# Reshaping an antibody interface against a DUF1292 protein

The target is a DUF1292 domain-containing protein from Eubacteriales, possibly a single domain of it. The antibody Fv approaches a site combining a C-terminal helix, strands near the N-terminus and neighboring loops.

Target sequence: MDGGIVMEHNPLMSFNDGLEITYSDLKHNNGEDYIILYFEKPNGKESGFNSAKLKYPGNTFSEVNGFNESEMEELMKHAAKTAPLALEFSKEDSVAEV

Starting Fv: VH: QVQLKESGPGLVAPSQSLSITCTVSGFSLTSFIVNWVRQPPGKGLEWLGMILGSGDTYYNSALKSRLSISKDNSKSQVFLKMNSLHTDDTARYYCARVKKQNIAYWGQGTTLTVSS VL: DIQMTQSPASLSASVGETVTITCRASGNLKNLVAWYQQKQGKSPQLLVYYASKLADGVPSRFSGSGSGTQYSLKINSLQPEDFGSYYCQHAAVLPYTFGGGTKLEIK

Predicted structure:
Amino acid sequence: MDGGIVMEHNPLMSFNDGLEITYSDLKHNNGEDYIILYFEKPNGKESGFNSAKLKYPGNTFSEVNGFNESEMEELMKHAAKTAPLALEFSKEDSVAEV
Amino acid sequence: QVQLKESGPGLVAPSQSLSITCTVSGFSLTSFIVNWVRQPPGKGLEWLGMILGSGDTYYNSALKSRLSISKDNSKSQVFLKMNSLHTDDTARYYCARVKKQNIAYWGQGTTLTVSS
Amino acid sequence: DIQMTQSPASLSASVGETVTITCRASGNLKNLVAWYQQKQGKSPQLLVYYASKLADGVPSRFSGSGSGTQYSLKINSLQPEDFGSYYCQHAAVLPYTFGGGTKLEIK
């Protein structure tokens, strides 16, 4: 069994300030392997969350909701440290064991 | 089958440097993460760091200034280097491969003694 | 860094008993917790990952549970081969850390 469980938002990291980072399964487009990192953080308002997506490699943010420029800079710092790790996990999740 | 085997100097004087080699088989270092973990005699496990298939490295915060992890993909070897050794660096050192974000395949470990 | 507190540090039990080992964390681990068994003189072996999933070949008498900041490993009906040391580990944020360990001894 190649790993058994496929998750759309695989756990990666959680922070004490409420920021959560998850990652997609490995994706393929035009010969490119990539993942999406998902960022979510409570916004301090009733039932509200800030969110963003980041395509890695390439570091392209999309679907940004609620984060300001300073917060987006912090998300990029987190991504620089964690996205390579998430990509490796996604590749390992997709490979059959010998 | 997945195998990892550590080899190192056994005995090193304080203030000197350590180099341990992890030789792997049954998988490619370009595709899998390797961790380093140590265990002092009679004590628990301590995560030292890891190297990704890409070559990116991450380290234990307390040891980061003294640690270096590198590899040679073509030789299937991962290297752990540690500077400025103390007697409390005496431990069994393991390399291990990750599976599902967890350390699943462990080497047998190699003992380092730091003594005058 | 997330700190892990594992308890008890040591535990004596008889074959056939049920024991529980606990880890508490200084932050939410989101079930990114693994449990390892280490028999004397041997390398650690993965027992449980993602808090509650059994690694391949691990007997069903082992189970993991928990959420948030507290996680447990339970061993039902202890067998002679279960004696040894147990460690929790988190992978919720870098750096990863192990709990201090629990030595399970035969009574």
């Amino acid at each position: 069994m190649d790993g058994g469980i496929v998750m759309e938002h695989n756990p990666l990291m959680s922070f004490n300030d409420g920021l959560e980072i998850t990652y997609s399964d490995l994706k393929h487009n035009n010969g490119e392997d990539y993942i999406i990192l998902y960022f979510e953080k409570p916004n301090g308002k009733e039932s509200g969350f800030n969110s963003a997506k980041l395509k890695y490699p390439g570091n392209t943010f999309s679907e940004v909701n609620g984060f300001n420029e300073s917060e987006m800079e912090e998300l990029m710092k987190h991504a620089a440290k964690t996205a390579p790790l998430a990509l490796e996990f996604s590749k390992e999740d997709s490979v059959a064991e010998v | 089958q997945v195998q990892l085997k550590e080899s190192g100097p056994g005995l090193v004087a304080p203030s000197q440097s350590l180099s341990i080699t992890c030789t792997v088989s049954g998988f490619s270092l370009t595709s899998f993460i390797v961790n380093w973990v140590r265990q002092p005699p009679g004590k628990g496990l301590e995560w030292l760091g890891m190297i990704l298939g890409s070559g990116d490295t991450y380290y234990n915060s307390a040891l980061k200034s003294r640690l270096s992890i590198s590899k040679d993909n073509s030789k299937s070897q991962v290297f752990l280097k540690m500077n400025s050794l103390h007697t409390d660096d005496t431990a069994r050192y393991y390399c291990a491969r990750v599976k599902k974000q967890n350390i699943a395949y462990w080497g047998q470990g190699t003992t380092l003694t730091v003594s005058s | 860094d997330i700190q892990m507190t594992q308890s008890p540090a040591s535990l004596s039990a008889s074959v056939g008993e049920t024991v529980t080992i606990t880890c508490r964390a200084s932050g939410n681990l989101k079930n990114l917790v693994a449990w390892y068994q280490q028999k004397q003189g041997k390398s650690p072996q993965l027992l449980v990952y993602y808090a509650s999933k059994l690694a391949d070949g691990v007997p069903s008498r082992f189970s993991g549970s928990g959420s948030g900041t507290q996680y447990s490993l339970k061993i039902n009906s202890l067998q002679p081969e279960d004696f040894g040391s147990y460690y929790c580990q988190h992978a919720a944020v870098l750096p990863y850390t192990f709990g201090g360990g629990t030595k399970l001894e035969i009574k």

Heavy-chain and light-chain residues carry the prefixes H: and L:, and target residues have none. Numbering is sequential along each chain. Every structure and outcome here comes from computer prediction, with nothing measured at the bench. Each design is compared with the working design, the best so far.

## Design 1

H:p.Ser31Gln, H:p.Ser54Lys and L:p.Leu94Val come together. Both serines graze Glu88, H:Ser31 also brushes Glu92, and L:Leu94 packs against Met13.

The combination is computed to be unfavorable. No reliable binding pose emerges, and no single swap can be blamed.

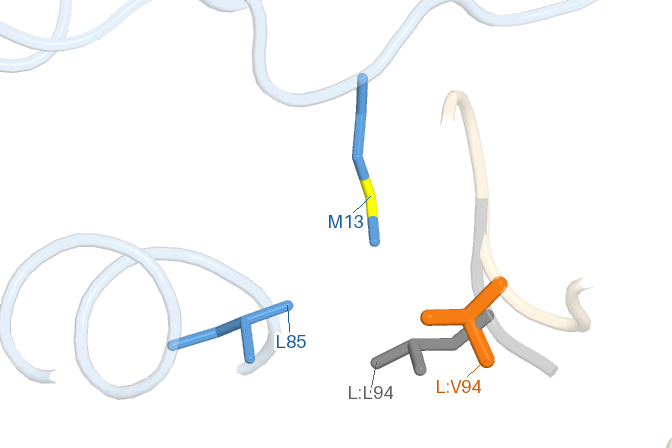
L:p.Leu94Val beside Met13 and Leu85, with the old side chain gray, the new one orange and target residues blue. Each close-up shows one of several predicted models, with close polar atoms joined by dashes; the text follows the consensus of the predictions, so the two can differ.

## Design 2

H:p.Lys100Thr replaces a CDR-H3 lysine that only skims Asp93.

The computed effect is neutral. Threonine finds no lasting partner, while light-chain packing shifts away from Pro11 and toward Met13 and Leu85. The lysine side chain appears to contribute little, but it stays.

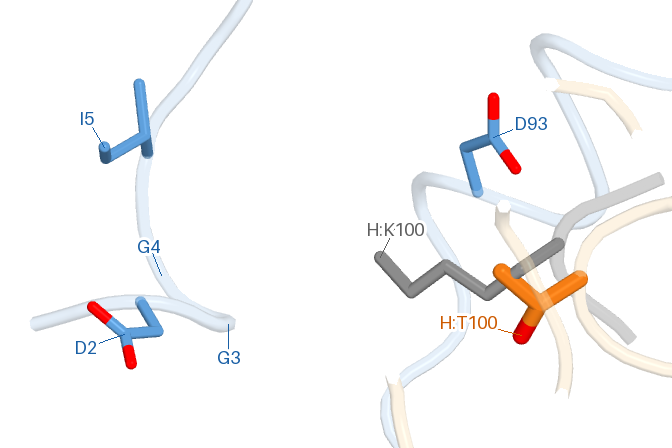
H:p.Lys100Thr with Asp93 and the stretch from Asp2 to Ile5.

## Design 3

H:p.Ile33Asn alters a CDR-H1 residue that rests against Glu88, Phe89 and Glu92, with a backbone hydrogen bond to Glu92.

This swap is computed to be unfavorable, leaving the pose uncertain. Polar asparagine probably cannot replace isoleucine's hydrophobic fit against the phenyl ring and the glutamates' carbon chains.

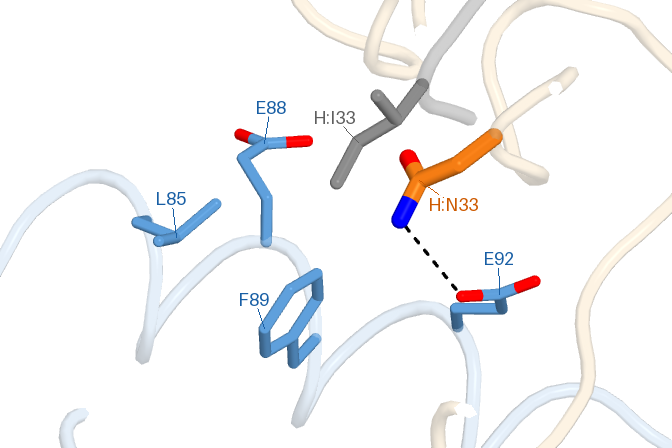
H:p.Ile33Asn facing Leu85, Glu88, Phe89 and Glu92.

## Design 4

H:p.Ser54Tyr puts an aromatic ring in CDR-H2, where serine lightly touches Glu88.

The result is computed to be unfavorable, with no dependable pose. A large side chain may crowd the helix here, which would also fit the lysine in design 1.

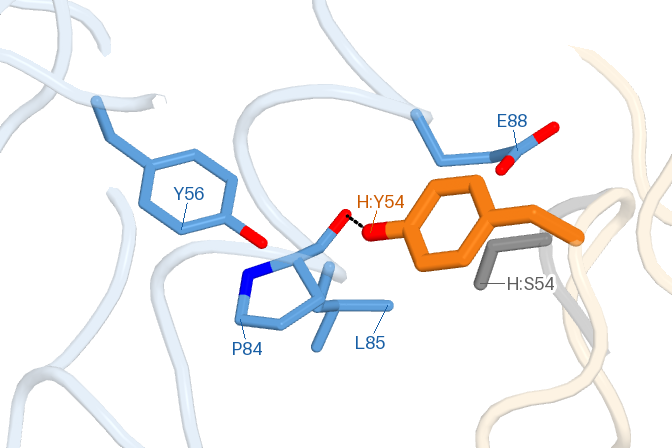
H:p.Ser54Tyr near Tyr56, Pro84, Leu85 and Glu88.

## Design 5

This design combines H:p.Gly26Asp, H:p.Gly53Phe and H:p.Arg97Met. H:Gly26 has no stable contact, the H:Gly53 backbone hydrogen-bonds to Glu88, and H:Arg97 forms a salt bridge with Glu97.

Together they are computed to be unfavorable, and the complex cannot be modelled confidently. Bulk at H:53 and the missing positive charge are both plausible causes, though neither is isolated.

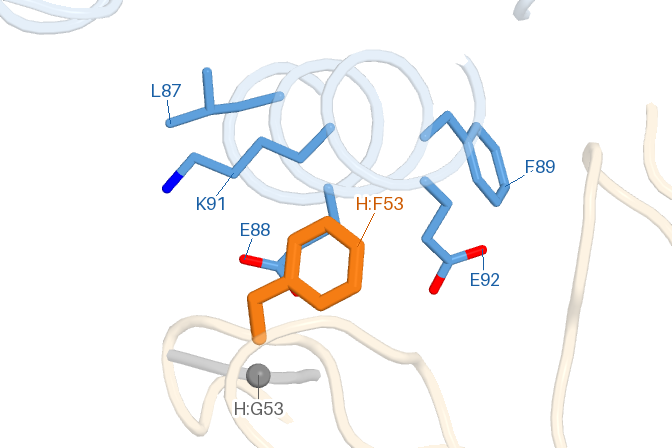
H:p.Gly53Phe laid onto the earlier design's pose, near Leu87, Glu88, Phe89, Lys91 and Glu92.

## Design 6

L:p.Leu32Tyr enlarges a CDR-L1 residue lying against Pro11 and Leu12.

The swap is computed to be neutral and is set aside. Tyrosine keeps Pro11 but loses Leu12. Elsewhere, H:Lys100 gains a backbone hydrogen bond to Glu92 and H:Met50 leaves Leu85, so gains and losses may cancel.

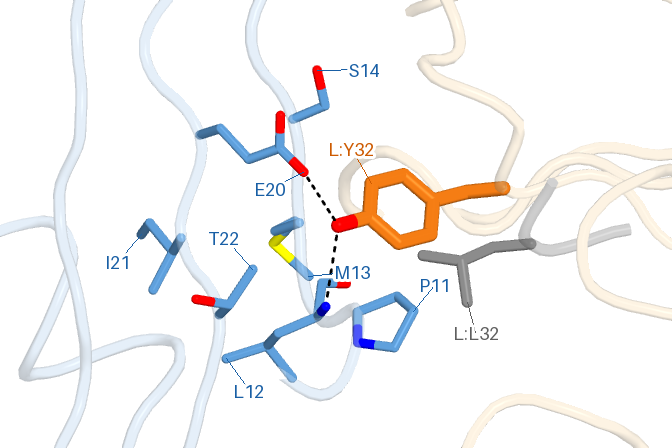
L:p.Leu32Tyr with Pro11 through Ser14 and Glu20 through Thr22.

## Design 7

L:p.Leu94Thr shortens the CDR-L3 side chain that meets Met13 and adds a hydroxyl.

It is computed to be unfavorable, yielding no trustworthy pose. Threonine, like the valine in design 1, branches at its beta carbon, a shape that may sit poorly in this loop.

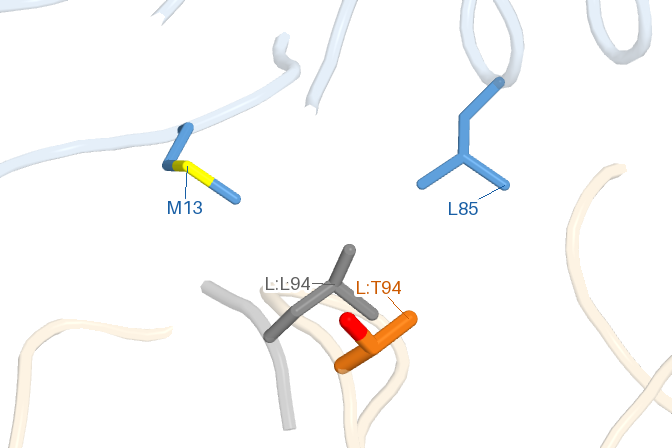
L:p.Leu94Thr next to Met13 and Leu85.

## Design 8

L:p.Gly27Asn adds a side chain where glycine just reaches Asn16.

The computed outcome is essentially unchanged, so glycine remains. Asparagine packs against Asn16 and hydrogen-bonds to it, while H:Met50 loses Leu85. A polar bond at the rim may gain little over bonding to water.

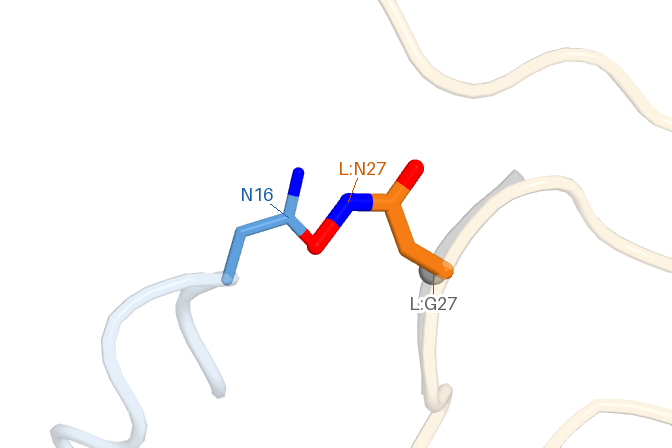
L:p.Gly27Asn alongside Asn16.

## Design 9

H:p.Leu52Ala trims a CDR-H2 leucine spanning Pro84, Leu85 and Glu88.

This is computed to be neutral and is not kept. Alanine touches only Glu88, and H:Tyr58 releases Lys81. New contacts may compensate, including H:Phe32 against Val95 and a hydrogen bond from H:Tyr105 to Glu97.

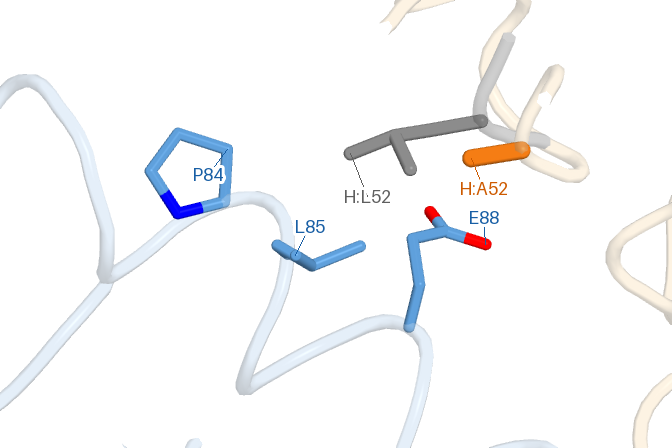
H:p.Leu52Ala opposite Pro84, Leu85 and Glu88.

## Design 10

H:p.Gln101Lys changes a CDR-H3 residue that packs against Phe89 and hydrogen-bonds to Tyr23 and the Pro11 backbone.

The swap is computed to be favorable and enters the working design. Lysine preserves those interactions, while L:Leu32 loses Leu12, so contacts alone do not explain the gain. Its positive charge may suit this acidic target.

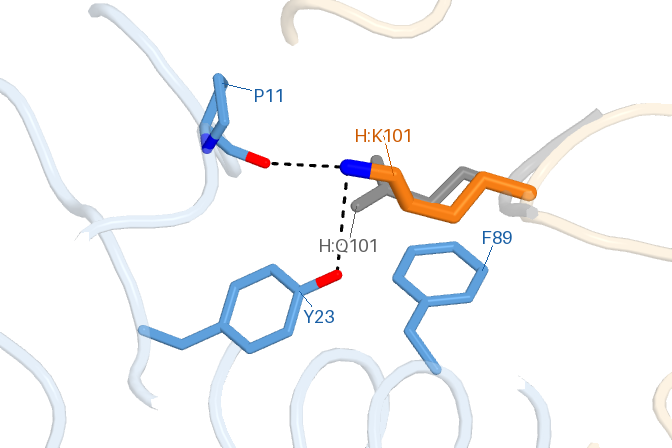
H:p.Gln101Lys among Pro11, Tyr23 and Phe89.

## Design 11

H:p.Arg97Glu, L:p.Leu32Ala and L:p.Tyr49Arg are made together. H:Arg97 pairs with Glu97, L:Leu32 covers Pro11, and the framework residue L:Tyr49 has no consistent target contact.

The set is computed to be strongly unfavorable, without a credible pose. Turning a salt bridge into charge repulsion is a likely cause, but lost packing or a disturbed framework could contribute.

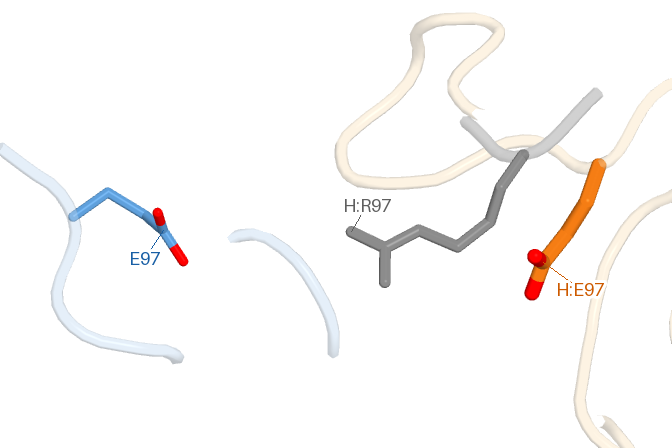
H:p.Arg97Glu across from the target's Glu97.

## Design 12

Here the swaps are H:p.Ser31Gln, H:p.Leu52Pro and L:p.Ala92Thr. H:Ser31 now lacks a regular partner, H:Leu52 contacts Pro84, Leu85 and Glu88, and L:Ala92 shares a backbone hydrogen bond with Ser14.

Their net effect is computed to be neutral, and none is retained. H:Gln31 reaches Val95, H:Pro52 keeps only Glu88, and L:Thr92 gives up Ser14, merely brushing Pro11 and Leu12. As in design 9, H:Tyr58 leaves Lys81 while H:Phe32 finds Val95, suggesting that the Fv can resettle along the helix.

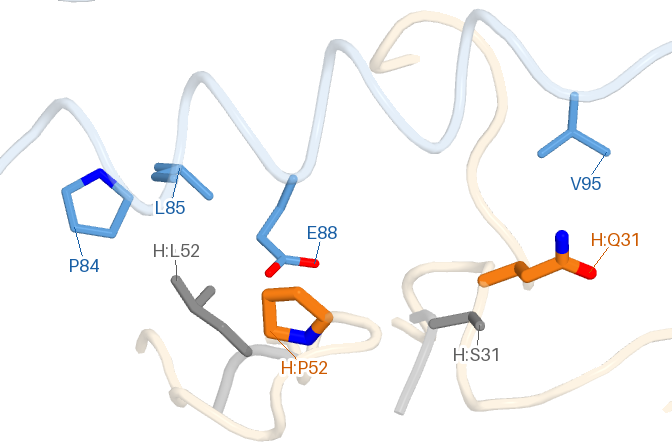
H:p.Leu52Pro and H:p.Ser31Gln with Pro84, Leu85, Glu88 and Val95.

## Design 13

L:p.Leu94Gly removes the side chain lying against Met13.

The change is computed to be neutral, so leucine stays. Glycine hardly touches Met13, and L:Ala92 loses its bond to Ser14, but L:Val93 moves from Phe15 onto Leu12, Met13 and Thr82. Glycine's flexibility may permit a rearrangement that beta-branched residues hinder.

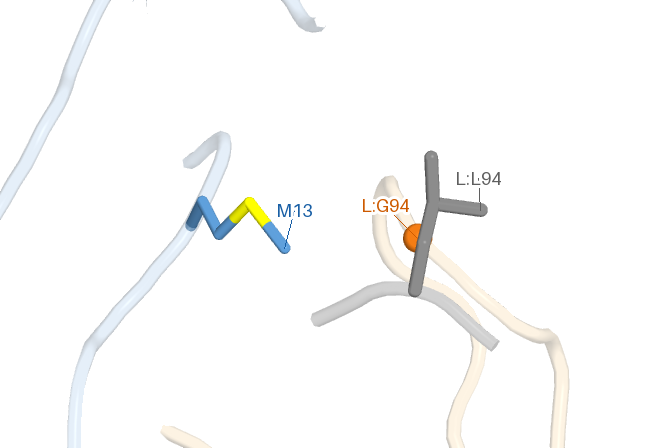
L:p.Leu94Gly beside Met13.

## Design 14

H:p.Asp56Ser removes a negative charge from a CDR-H2 residue packed against Pro84.

The outcome is computed to be unfavorable. Serine makes no persistent contact, suggesting that reaching the proline matters more than shedding the charge.

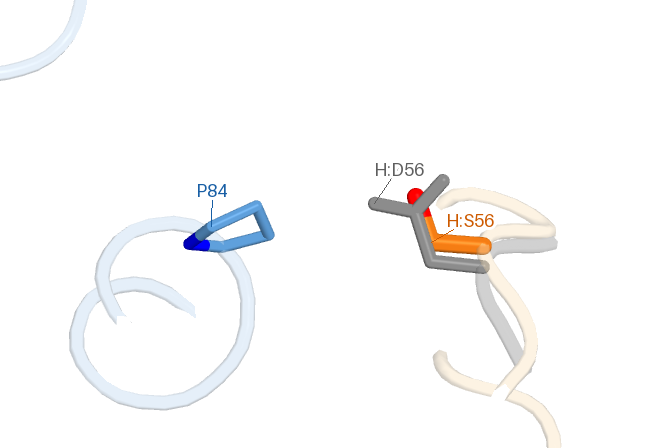
H:p.Asp56Ser near Pro84.

## Design 15

L:p.Val93Asn places an amide where valine leans on Phe15.

This swap is computed to be favorable and is carried forward. Asparagine retains Phe15, adds Met13 and hydrogen-bonds to the Ser14 backbone. An exposed strand edge offers unpaired backbone groups, which probably explains why an amide suits it.

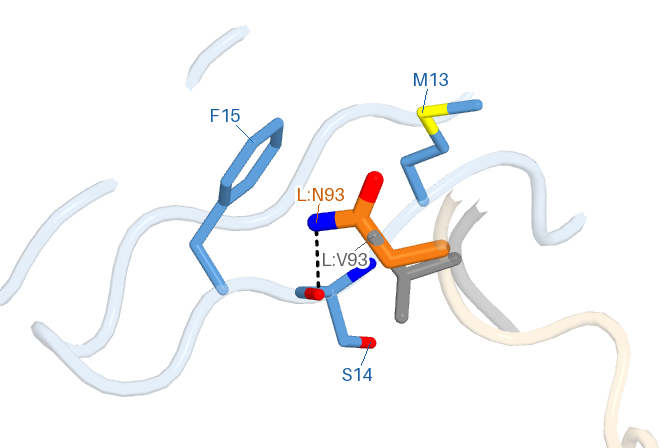
L:p.Val93Asn along Met13, Ser14 and Phe15.

## Design 16

H:p.Asp56Ile, H:p.Asn102Ser and L:p.Lys30Ile arrive together. H:Asp56 touches Pro84, H:Asn102 has no steady partner, and L:Lys30 packs against Glu20 and forms a salt bridge with it.

The trio is computed to be strongly favorable and joins the working design. H:Ile56 holds Pro84, H:Ser102 stays out of contact, and L:Ile30 settles onto Pro11, Met13 and Ser14. L:Asn28 gains hydrogen bonds to Ser14 and Glu20, while L:Asn93 loses Met13 and H:Tyr58 loses a bond to the Leu85 backbone. Burying hydrophobic surface plausibly outweighs the salt bridge, although credit cannot be divided among the swaps.

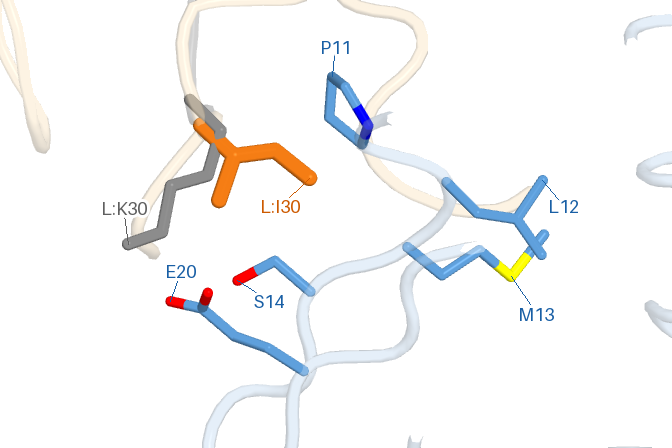
L:p.Lys30Ile with Pro11 through Ser14 and Glu20.

## Design 17

L:p.Lys53Arg exchanges basic residues at a CDR-L2 position with no sustained target contact.

It is computed to be neutral and is not adopted. Arginine also finds no partner, which likely explains the indifference, though H:Leu52 slips off Pro84.

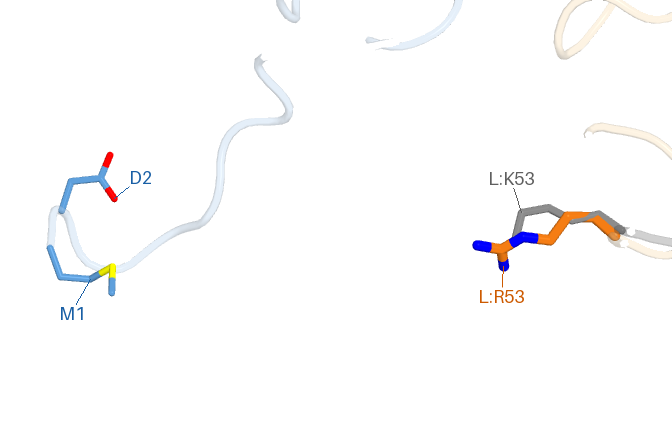
L:p.Lys53Arg with Met1 and Asp2.

## What the predictions favor

Design 16 is the best overall, carrying H:p.Asp56Ile, H:p.Gln101Lys, H:p.Asn102Ser, L:p.Lys30Ile and L:p.Val93Asn. Its interface is modelled confidently, and it is predicted to be far better than the starting Fv.

Final Fv: VH: QVQLKESGPGLVAPSQSLSITCTVSGFSLTSFIVNWVRQPPGKGLEWLGMILGSGITYYNSALKSRLSISKDNSKSQVFLKMNSLHTDDTARYYCARVKKKSIAYWGQGTTLTVSS VL: DIQMTQSPASLSASVGETVTITCRASGNLINLVAWYQQKQGKSPQLLVYYASKLADGVPSRFSGSGSGTQYSLKINSLQPEDFGSYYCQHAANLPYTFGGGTKLEIK

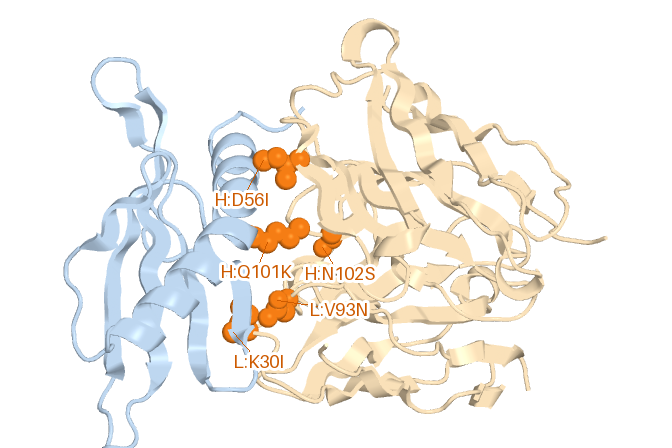
The final complex, with the target pale blue, the binder pale orange and side chains differing from the start as orange spheres.

Along the helix, the predictions favor hydrophobic cover: H:Ile33 on Glu88 and Phe89, H:Met50 on Leu85, and a side chain at H:56 long enough to reach Pro84. H:Tyr58 holds Lys81, and the H:Gly53 backbone bonds to Glu88. Between helix and strands, they favor lysine at H:101, which lies against Phe89 and hydrogen-bonds to Tyr23.

Along the strands, they favor aliphatic residues at L:30, L:32 and L:94 over Pro11 to Met13, with hydrogen bonds to Ser14 from L:Asn28, the L:Ala92 backbone and the L:Asn93 amide. H:52 tolerates smaller residues, and the Glu20 salt bridge appears replaceable.

The swaps to avoid are asparagine at H:33, bulk at H:54, serine at H:56 and beta-branching at L:94. Enlarging H:Gly53 or removing the positive charge of H:Arg97 also looks risky, though that evidence comes only from combined swaps.